The target was YcfA, a predicted bacterial RNA-binding protein of the HicA-like mRNA interferase family. Its binding site combined helices and loops, with hydrophobic side chains lying among charged ones.

Target sequence, possibly a single domain of the protein: MRLPHEDTCPYRWDTMPDMKVKEFISLLERDGWIQVRQKGSHRQFRHPTKPGTVTVAGKPSADIPPGTLASALKQAGLTLGE

Starting binder, a 121-residue nanobody: EVQLVESGGGVVQPGRSLRLSCAASGFTDTLYKYHWVRQAPGKGLEWIGNIFLDDSTYYNPSLKSLVTISRDDSTNTLYLQMNSLRAEDTAIYYCARLSLDTSTSTLYLYWGKGTLVTVSS

Folding the sequences together gives this model.
């Protein structure tokens, strides 16, 4: 990700967006993933045309650790645009 | 087409307050993470803060006492309130938003064109 006038943002926009659990769930649902199971704070999603399942752990207000977010985006088939 | 339009900039005297607006249109997702960023003449970009769908906010520690970010969901508008303005607050102010393009499953960070704030006596 990049800014109109270049340069790094202190918020690390050039690698990976930070995201709360509830925002990632909204992202999945927006992309067509449907929650099919929940056990405690673990939610499982499936997509009608994409393979596999995506599991989202944590309470809705919690931040997703950067490495966990990267893996979850990849599992969901979501890419970061230029 | 998605669009972000900043407004409310202009010339303001030191010590005054100013509220900037960012009008968002064309976004069809509910994933909201808006940012305010500024660029002073001859300087790099400086992140001001962000706001999430649940109205939680996070600020650049150096600016936290001077700024407040808010939003109005009914008008799809983001605000930046700035207080006790000084000459060093002169900058172009931008808003930015993350959005998902569902047709390509791609996340983009969209930027407005900016609004100029000049703090001058």
């Amino acid at each position: 990700m990049r800014l109109p006038h270049e340069d790094t943002c202190p918020y690390r926009w050039d690698t990976m967006p930070d995201m709360k659990v509830k925002e990632f769930i909204s992202l999945l649902e927006r992309d067509g993933w449907i929650q099919v199971r929940q056990k405690g704070s673990h939610r499982q999603f499936r997509h009608p045309t994409k393979p596999g399942t995506v599991t989202v752990a944590g309470k809705p207000s919690a931040d997703i650790p950067p490495g966990t977010l990267a893996s979850a985006l990849k599992q969901a088939g979501l890419t970061l645009g230029e | 087409e998605v669009q972000l339009v900043e407004s409310g900039g202009g010339v303001v005297q030191p010590g005054r307050s100013l509220r900037l607006s960012c009008a968002a249109s064309g976004f069809t997702d509910t994933l909201y993470k808006y940012h305010w960023v500024r660029q002073a003449p001859g300087k790099g970009l400086e992140w001001i803060g962000n706001i999430f769908l649940d109205d939680s906010t996070y600020y650049n520690p150096s600016l936290k006492s001077l700024v407040t970010i808010s939003r109005d969901d009914s008008t799809n508008t983001l605000y930046l309130q700035m207080n006790s303005l000084r000459a060093e607050d002169t900058a172009i102010y931008y808003c930015a938003r993350l959005s998902l393009d569902t047709s390509t499953s791609t996340l983009y960070l969209y930027w407005g064109k900016g609004t100029l704030v000049t703090v001058s006596s």

Numbering runs sequentially along each chain and follows no antibody scheme. All structures and binding effects here were computed rather than observed. Each candidate was made from, and compared with, the best design so far, called the template.

## Candidate 1: L107D

L107D replaced a CDR3 leucine that lay against target L27 and L80 and formed backbone hydrogen bonds with target T79 and G81. The variant showed a large loss in predicted affinity. No reliable pose emerged, but a charged carboxylate was probably costly to bury between leucines.

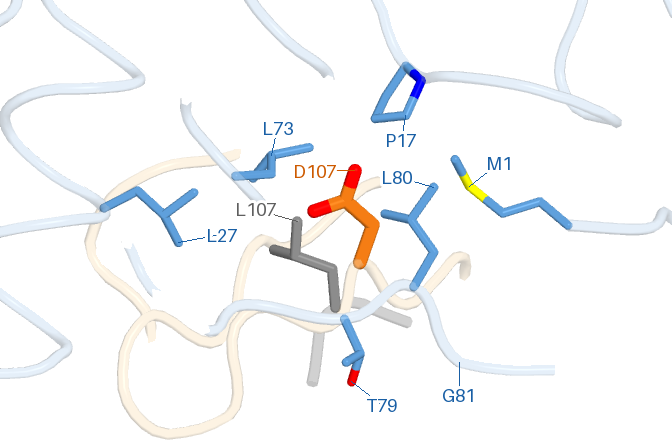
L107D laid onto the template's pose, with the old side chain gray, the new one orange and target residues, including L27, L73 and L80, blue. Dashes in these pictures mark polar contacts in a single prediction; the text follows the consensus of the predictions, so the two can differ.

## Candidate 2: T102D

T102D put an acid in place of the CDR3 threonine that rested against target R30. Predicted affinity declined from that of the template. The complex could not be placed with confidence, so the contacts offered no explanation. A charge complementary to the arginine was apparently not enough.

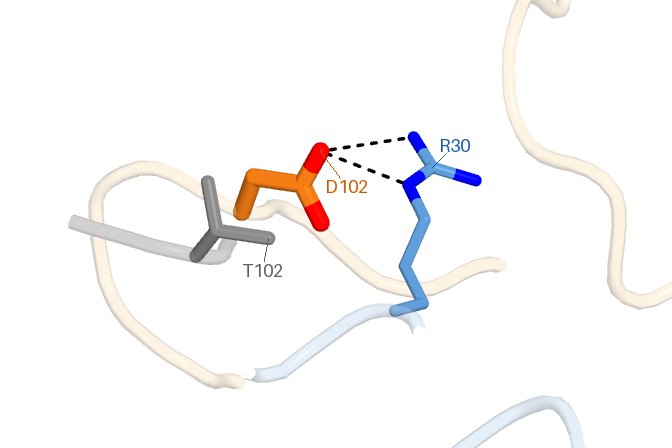
T102D beside target R30.

## Candidate 3: T102Q

T102Q exchanged the same threonine, next to target R30, for a longer, neutral amide. With this edit, computed affinity fell. The pose was uncertain, although the result suggested that threonine's compact, branched shape mattered more than polarity alone.

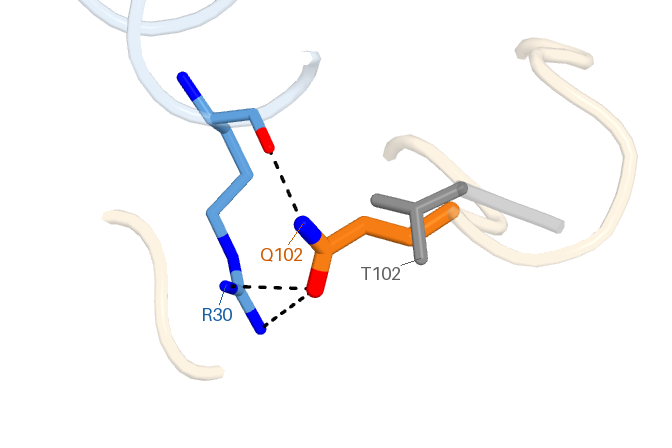
T102Q with target R30.

## Candidate 4: L109D

L109D altered the CDR3 leucine that touched target W13. Modelled binding moved sharply downward relative to the template. There was no dependable structure to inspect, but aspartate would be a poor substitute for a nonpolar side chain against a tryptophan ring.

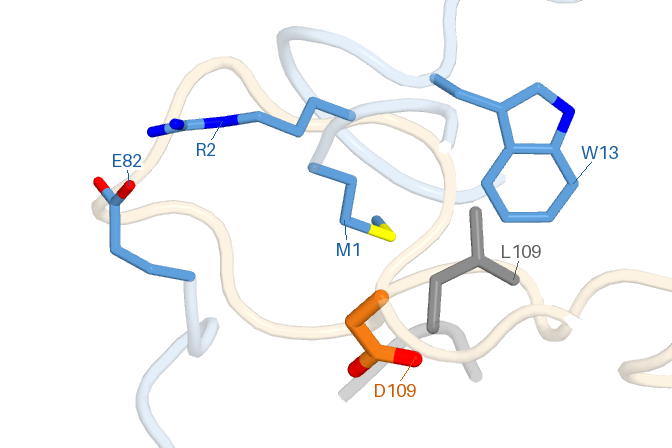
L109D laid onto the template's pose, with target M1, R2, W13 and E82.

## Candidate 5: T106K

T106K replaced a CDR3 threonine that hydrogen-bonded to target T79. The prediction marked this as probably a neutral change, and it was not kept. The lysine lay against target G81 in a shifted pose. Binder H35 moved from target W13 to M16, while binder W47 and L98 gained contacts with target P17 and W13, respectively. These gains may have offset hydrogen bonds lost at binder positions 28, 33 and 106.

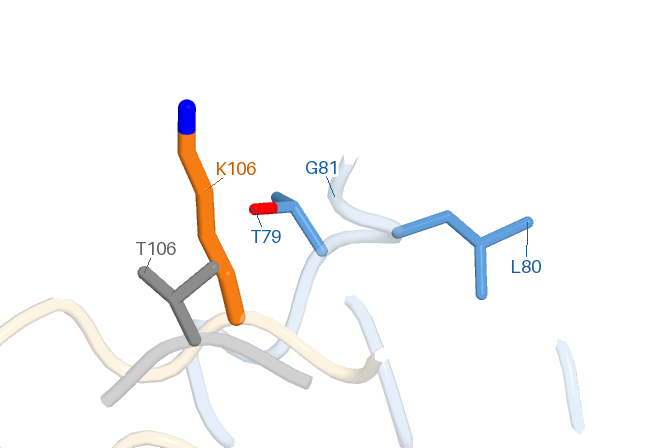
T106K alongside target T79, L80 and G81.

## Candidate 6: L100Y

L100Y enlarged the CDR3 leucine nestled against target L27, R30 and D31. Recognition of the target was predicted to deteriorate greatly. No trustworthy pose was obtained; the rigid tyrosine ring may have been too large for the space that leucine filled.

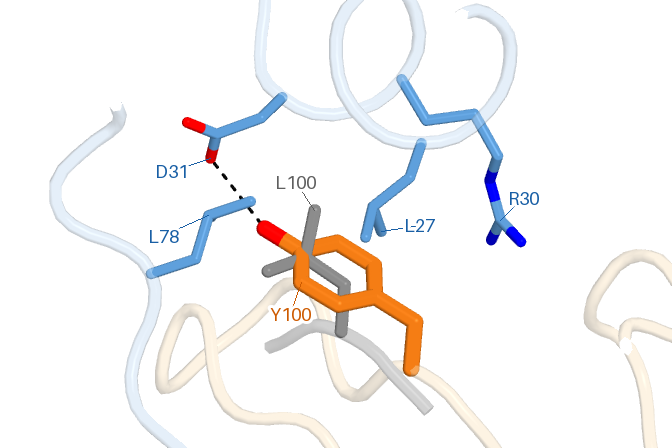
L100Y among target L27, R30, D31 and L78.

## Candidate 7: T102Y

T102Y introduced an aromatic ring where the binder's threonine met target R30. The result was a loss in predicted affinity, with the geometry unresolved. An acid, an amide and an aromatic residue had all fared worse here, consistent with a preference for threonine's small, branched side chain.

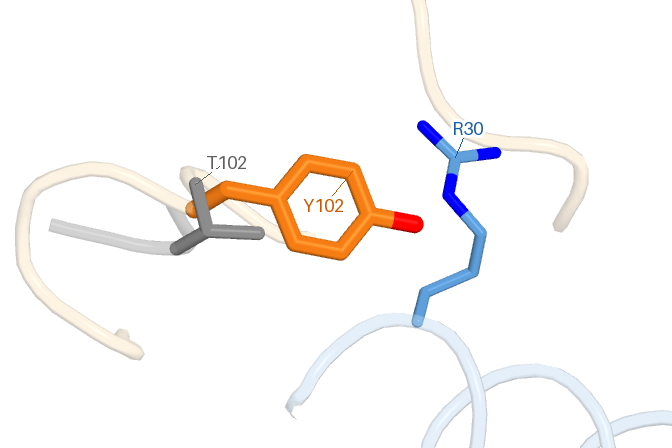
T102Y next to target R30.

## Candidate 8: L107F

L107F substituted phenylalanine for the binder leucine that contacted target L27 and L80. Computed affinity dropped below the template's. The new contacts could not be assigned, but hydrophobicity alone seemed insufficient, and the site probably selected for leucine's size and shape as well.

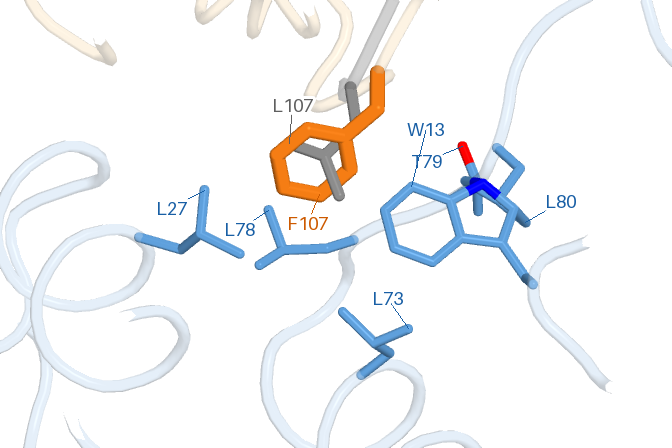
L107F with target residues including W13, L27, L73 and L80.

## Candidate 9: L31N

L31N placed a polar amide in CDR1, where leucine had touched target E23 and L27. Predicted affinity held about steady, and the template was retained. N31 made no lasting target contact, the pose shifted, and binder D54 lost its salt bridge to target K22. Binder Y32 now reached target L27, perhaps compensating for the missing leucine.

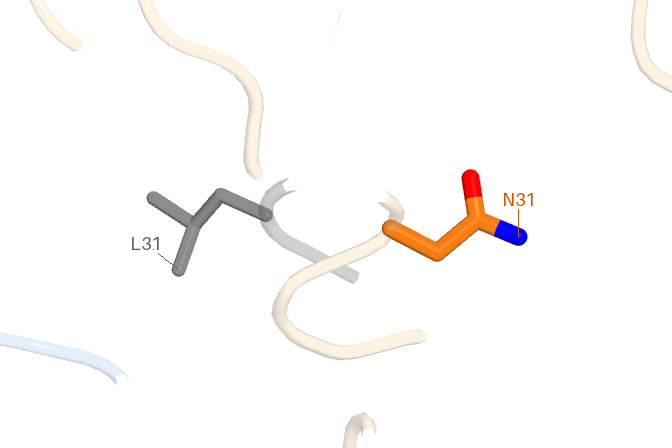
L31N, with the old binder laid onto the new pose and no target residue close enough to draw.

## Candidate 10: Y58D

Y58D replaced a CDR2 tyrosine that both lay against target K20 and hydrogen-bonded to it. Modelled binding moved upward, and this candidate became the template.

D58 itself had no consistent partner. The pose shifted so that binder T30 met target R30, binder W47 met target P17, and binder H35 traded target W13 for M16. Binder L98 left target P17, and binder K33 lost its hydrogen bond to the backbone of target D18. The benefit may have come from this reseating, or from a general attraction between the acid and the nearby target lysine.

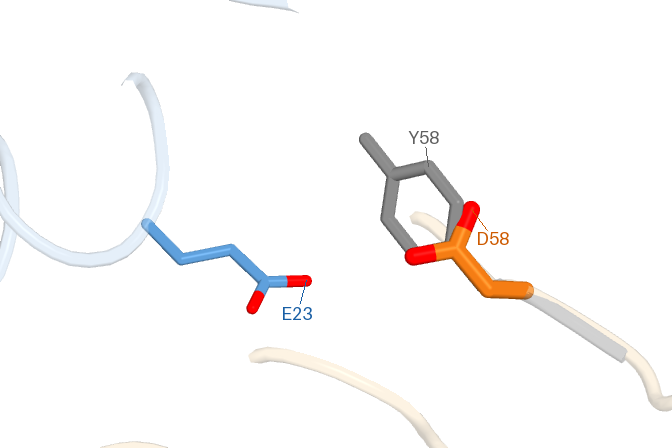
Y58D with target E23, the old binder laid onto the new pose.

## Candidate 11: L107H

L107H, made on the template carrying Y58D, put histidine where leucine adjoined target L27 and L80. The candidate was predicted to be a far worse binder. Its pose remained uncertain, but a polar ring probably matched neither the shape nor the hydrophobic character of this site.

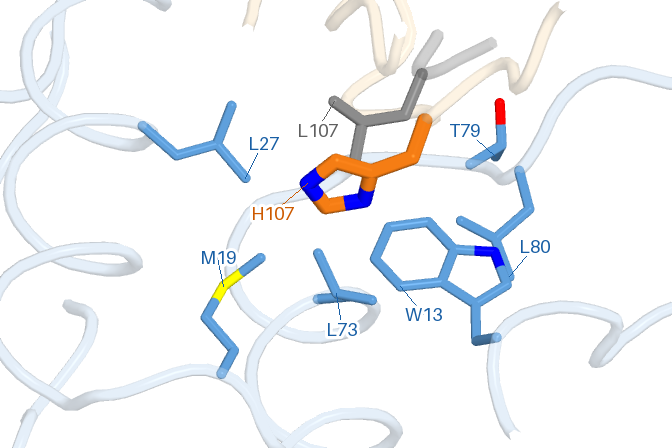
L107H laid onto the template's pose, with target residues including W13, L27, L73 and L80.

## Candidate 12: Y32F

Y32F removed the hydroxyl from a CDR1 tyrosine that had no stable target contact in the template. Recognition was predicted to improve, and the edit was carried forward with Y58D. F32 settled against target L27, while binder T30 lost its packing with target R30. Without the hydroxyl, the ring was probably easier to bury beside a leucine.

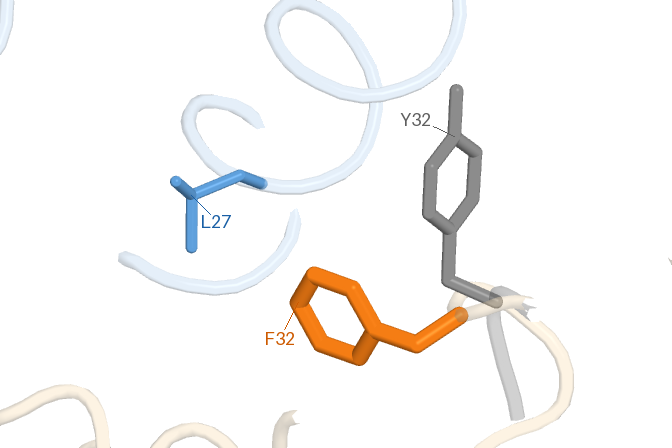
Y32F with target L27, the old binder laid onto the new pose.

## Candidate 13: S105N

S105N changed a CDR3 serine that hydrogen-bonded to target D31 and K50 and paired its backbone with that of target T79. The variant suffered a large loss in computed affinity. N105 kept the backbone bond and touched target L78, but the bonds to both charged residues disappeared, as did the contact of binder L100 with target R30. The larger amide apparently could not reproduce the geometry of serine's hydroxyl.

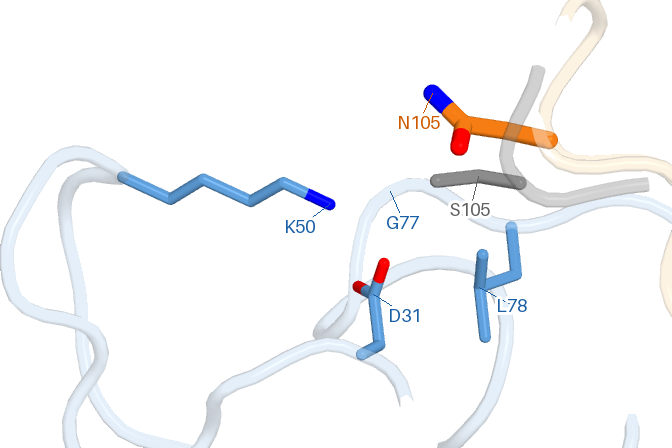
S105N among target D31, K50, G77 and L78.

## Candidate 14: L107R

L107R replaced the binder leucine that, in this template, touched target W13 as well as L27 and L80. Predicted affinity declined steeply from the template's. No reliable pose was found, but arginine's length and charge probably both conflicted with a hydrophobic site suited to leucine.

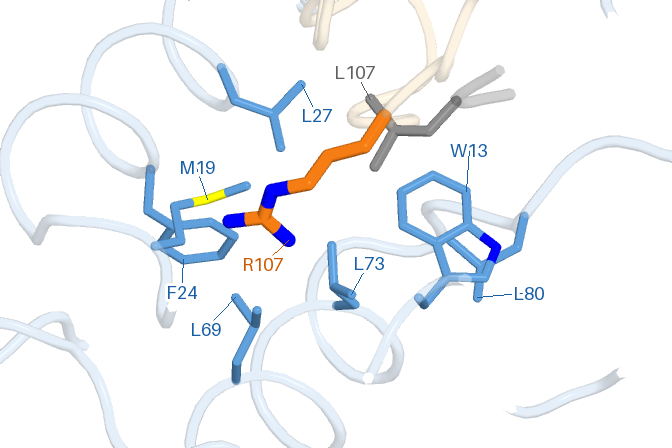
L107R laid onto the template's pose, with target residues including W13, F24, L27 and L80.

## Candidate 15: L31F

L31F enlarged the CDR1 leucine, which by now rested against target S26. With this edit, computed affinity rose greatly, and the candidate became the template.

F31 spanned target S26, L27 and R30, while binder F32 gave up its contact with target L27. Binder F52 gained packing against target S26, and target R30 acquired a contact with binder L53 and a hydrogen bond to the backbone of binder T30. The broad ring probably covered this helix better than leucine or asparagine had, drawing neighboring residues into contact, although asparagine was tested on an earlier template.

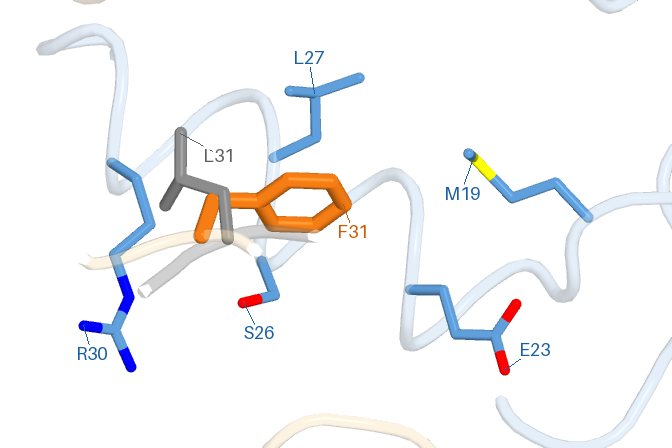
L31F with target M19, E23, S26, L27 and R30, the old binder laid onto the new pose.

## Candidate 16: L53D

L53D put an acid in place of the CDR2 leucine lying against target R30. Modelled binding moved neither clearly up nor down, so the edit was not kept. D53 formed a salt bridge with that arginine, while binder D58 came close to the like-charged target D63. The new attraction may have been cancelled by this repulsion and the loss of leucine's packing.

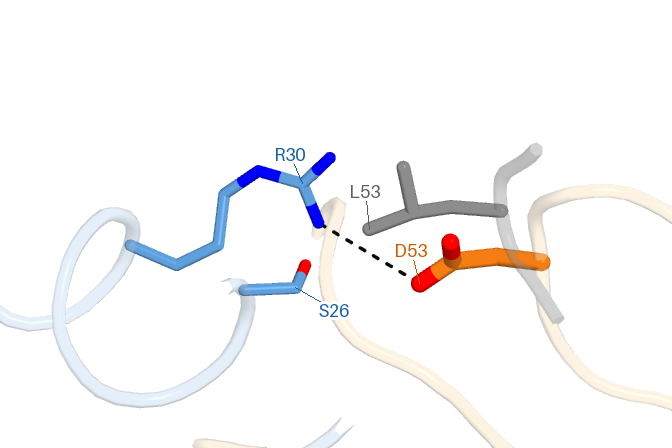
L53D beside target S26 and R30.

## The resulting design

The best design overall was candidate 15, which carried L31F/Y32F/Y58D and was predicted to bind far better than the start.

Final sequence: EVQLVESGGGVVQPGRSLRLSCAASGFTDTFFKYHWVRQAPGKGLEWIGNIFLDDSTDYNPSLKSLVTISRDDSTNTLYLQMNSLRAEDTAIYYCARLSLDTSTSTLYLYWGKGTLVTVSS

Its interface was modelled with confidence, and in it binder D58 formed a salt bridge with target K20, a contact absent when that edit was first made.

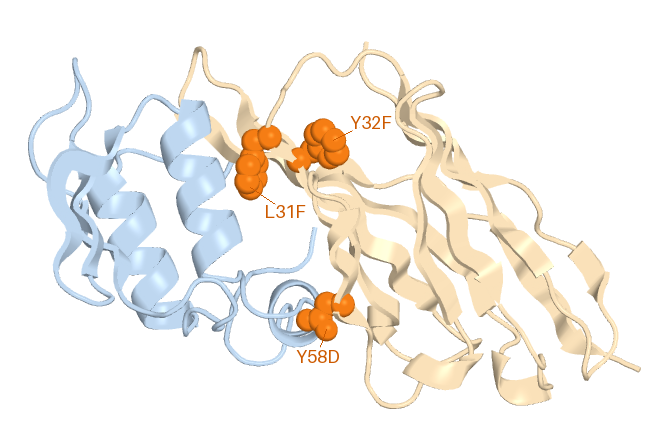
The final complex, with the target pale blue, the binder pale orange and the side chains that differ from the start as orange spheres.

The predictions favored a binder anchored through CDR3. This meant leucine at binder positions 100 and 107, both against target L27, and at 109, against target M16 in the final pose. Serine suited binder position 105, linking target D31 and K50, and threonine was preferred at 102. Backbone hydrogen bonds tied this loop to target T79 and G81. In CDR1, the predictions favored phenylalanine at 32 and especially at 31. In CDR2, they favored aspartate over tyrosine at 58, facing target K20.

Binder positions 53 and 106 each tolerated a charged replacement without predicted benefit. The edits to avoid were charges or rings at 107, an acid at 109, a bulky tyrosine at 100, a larger amide at 105, and aspartate, glutamine or tyrosine at 102.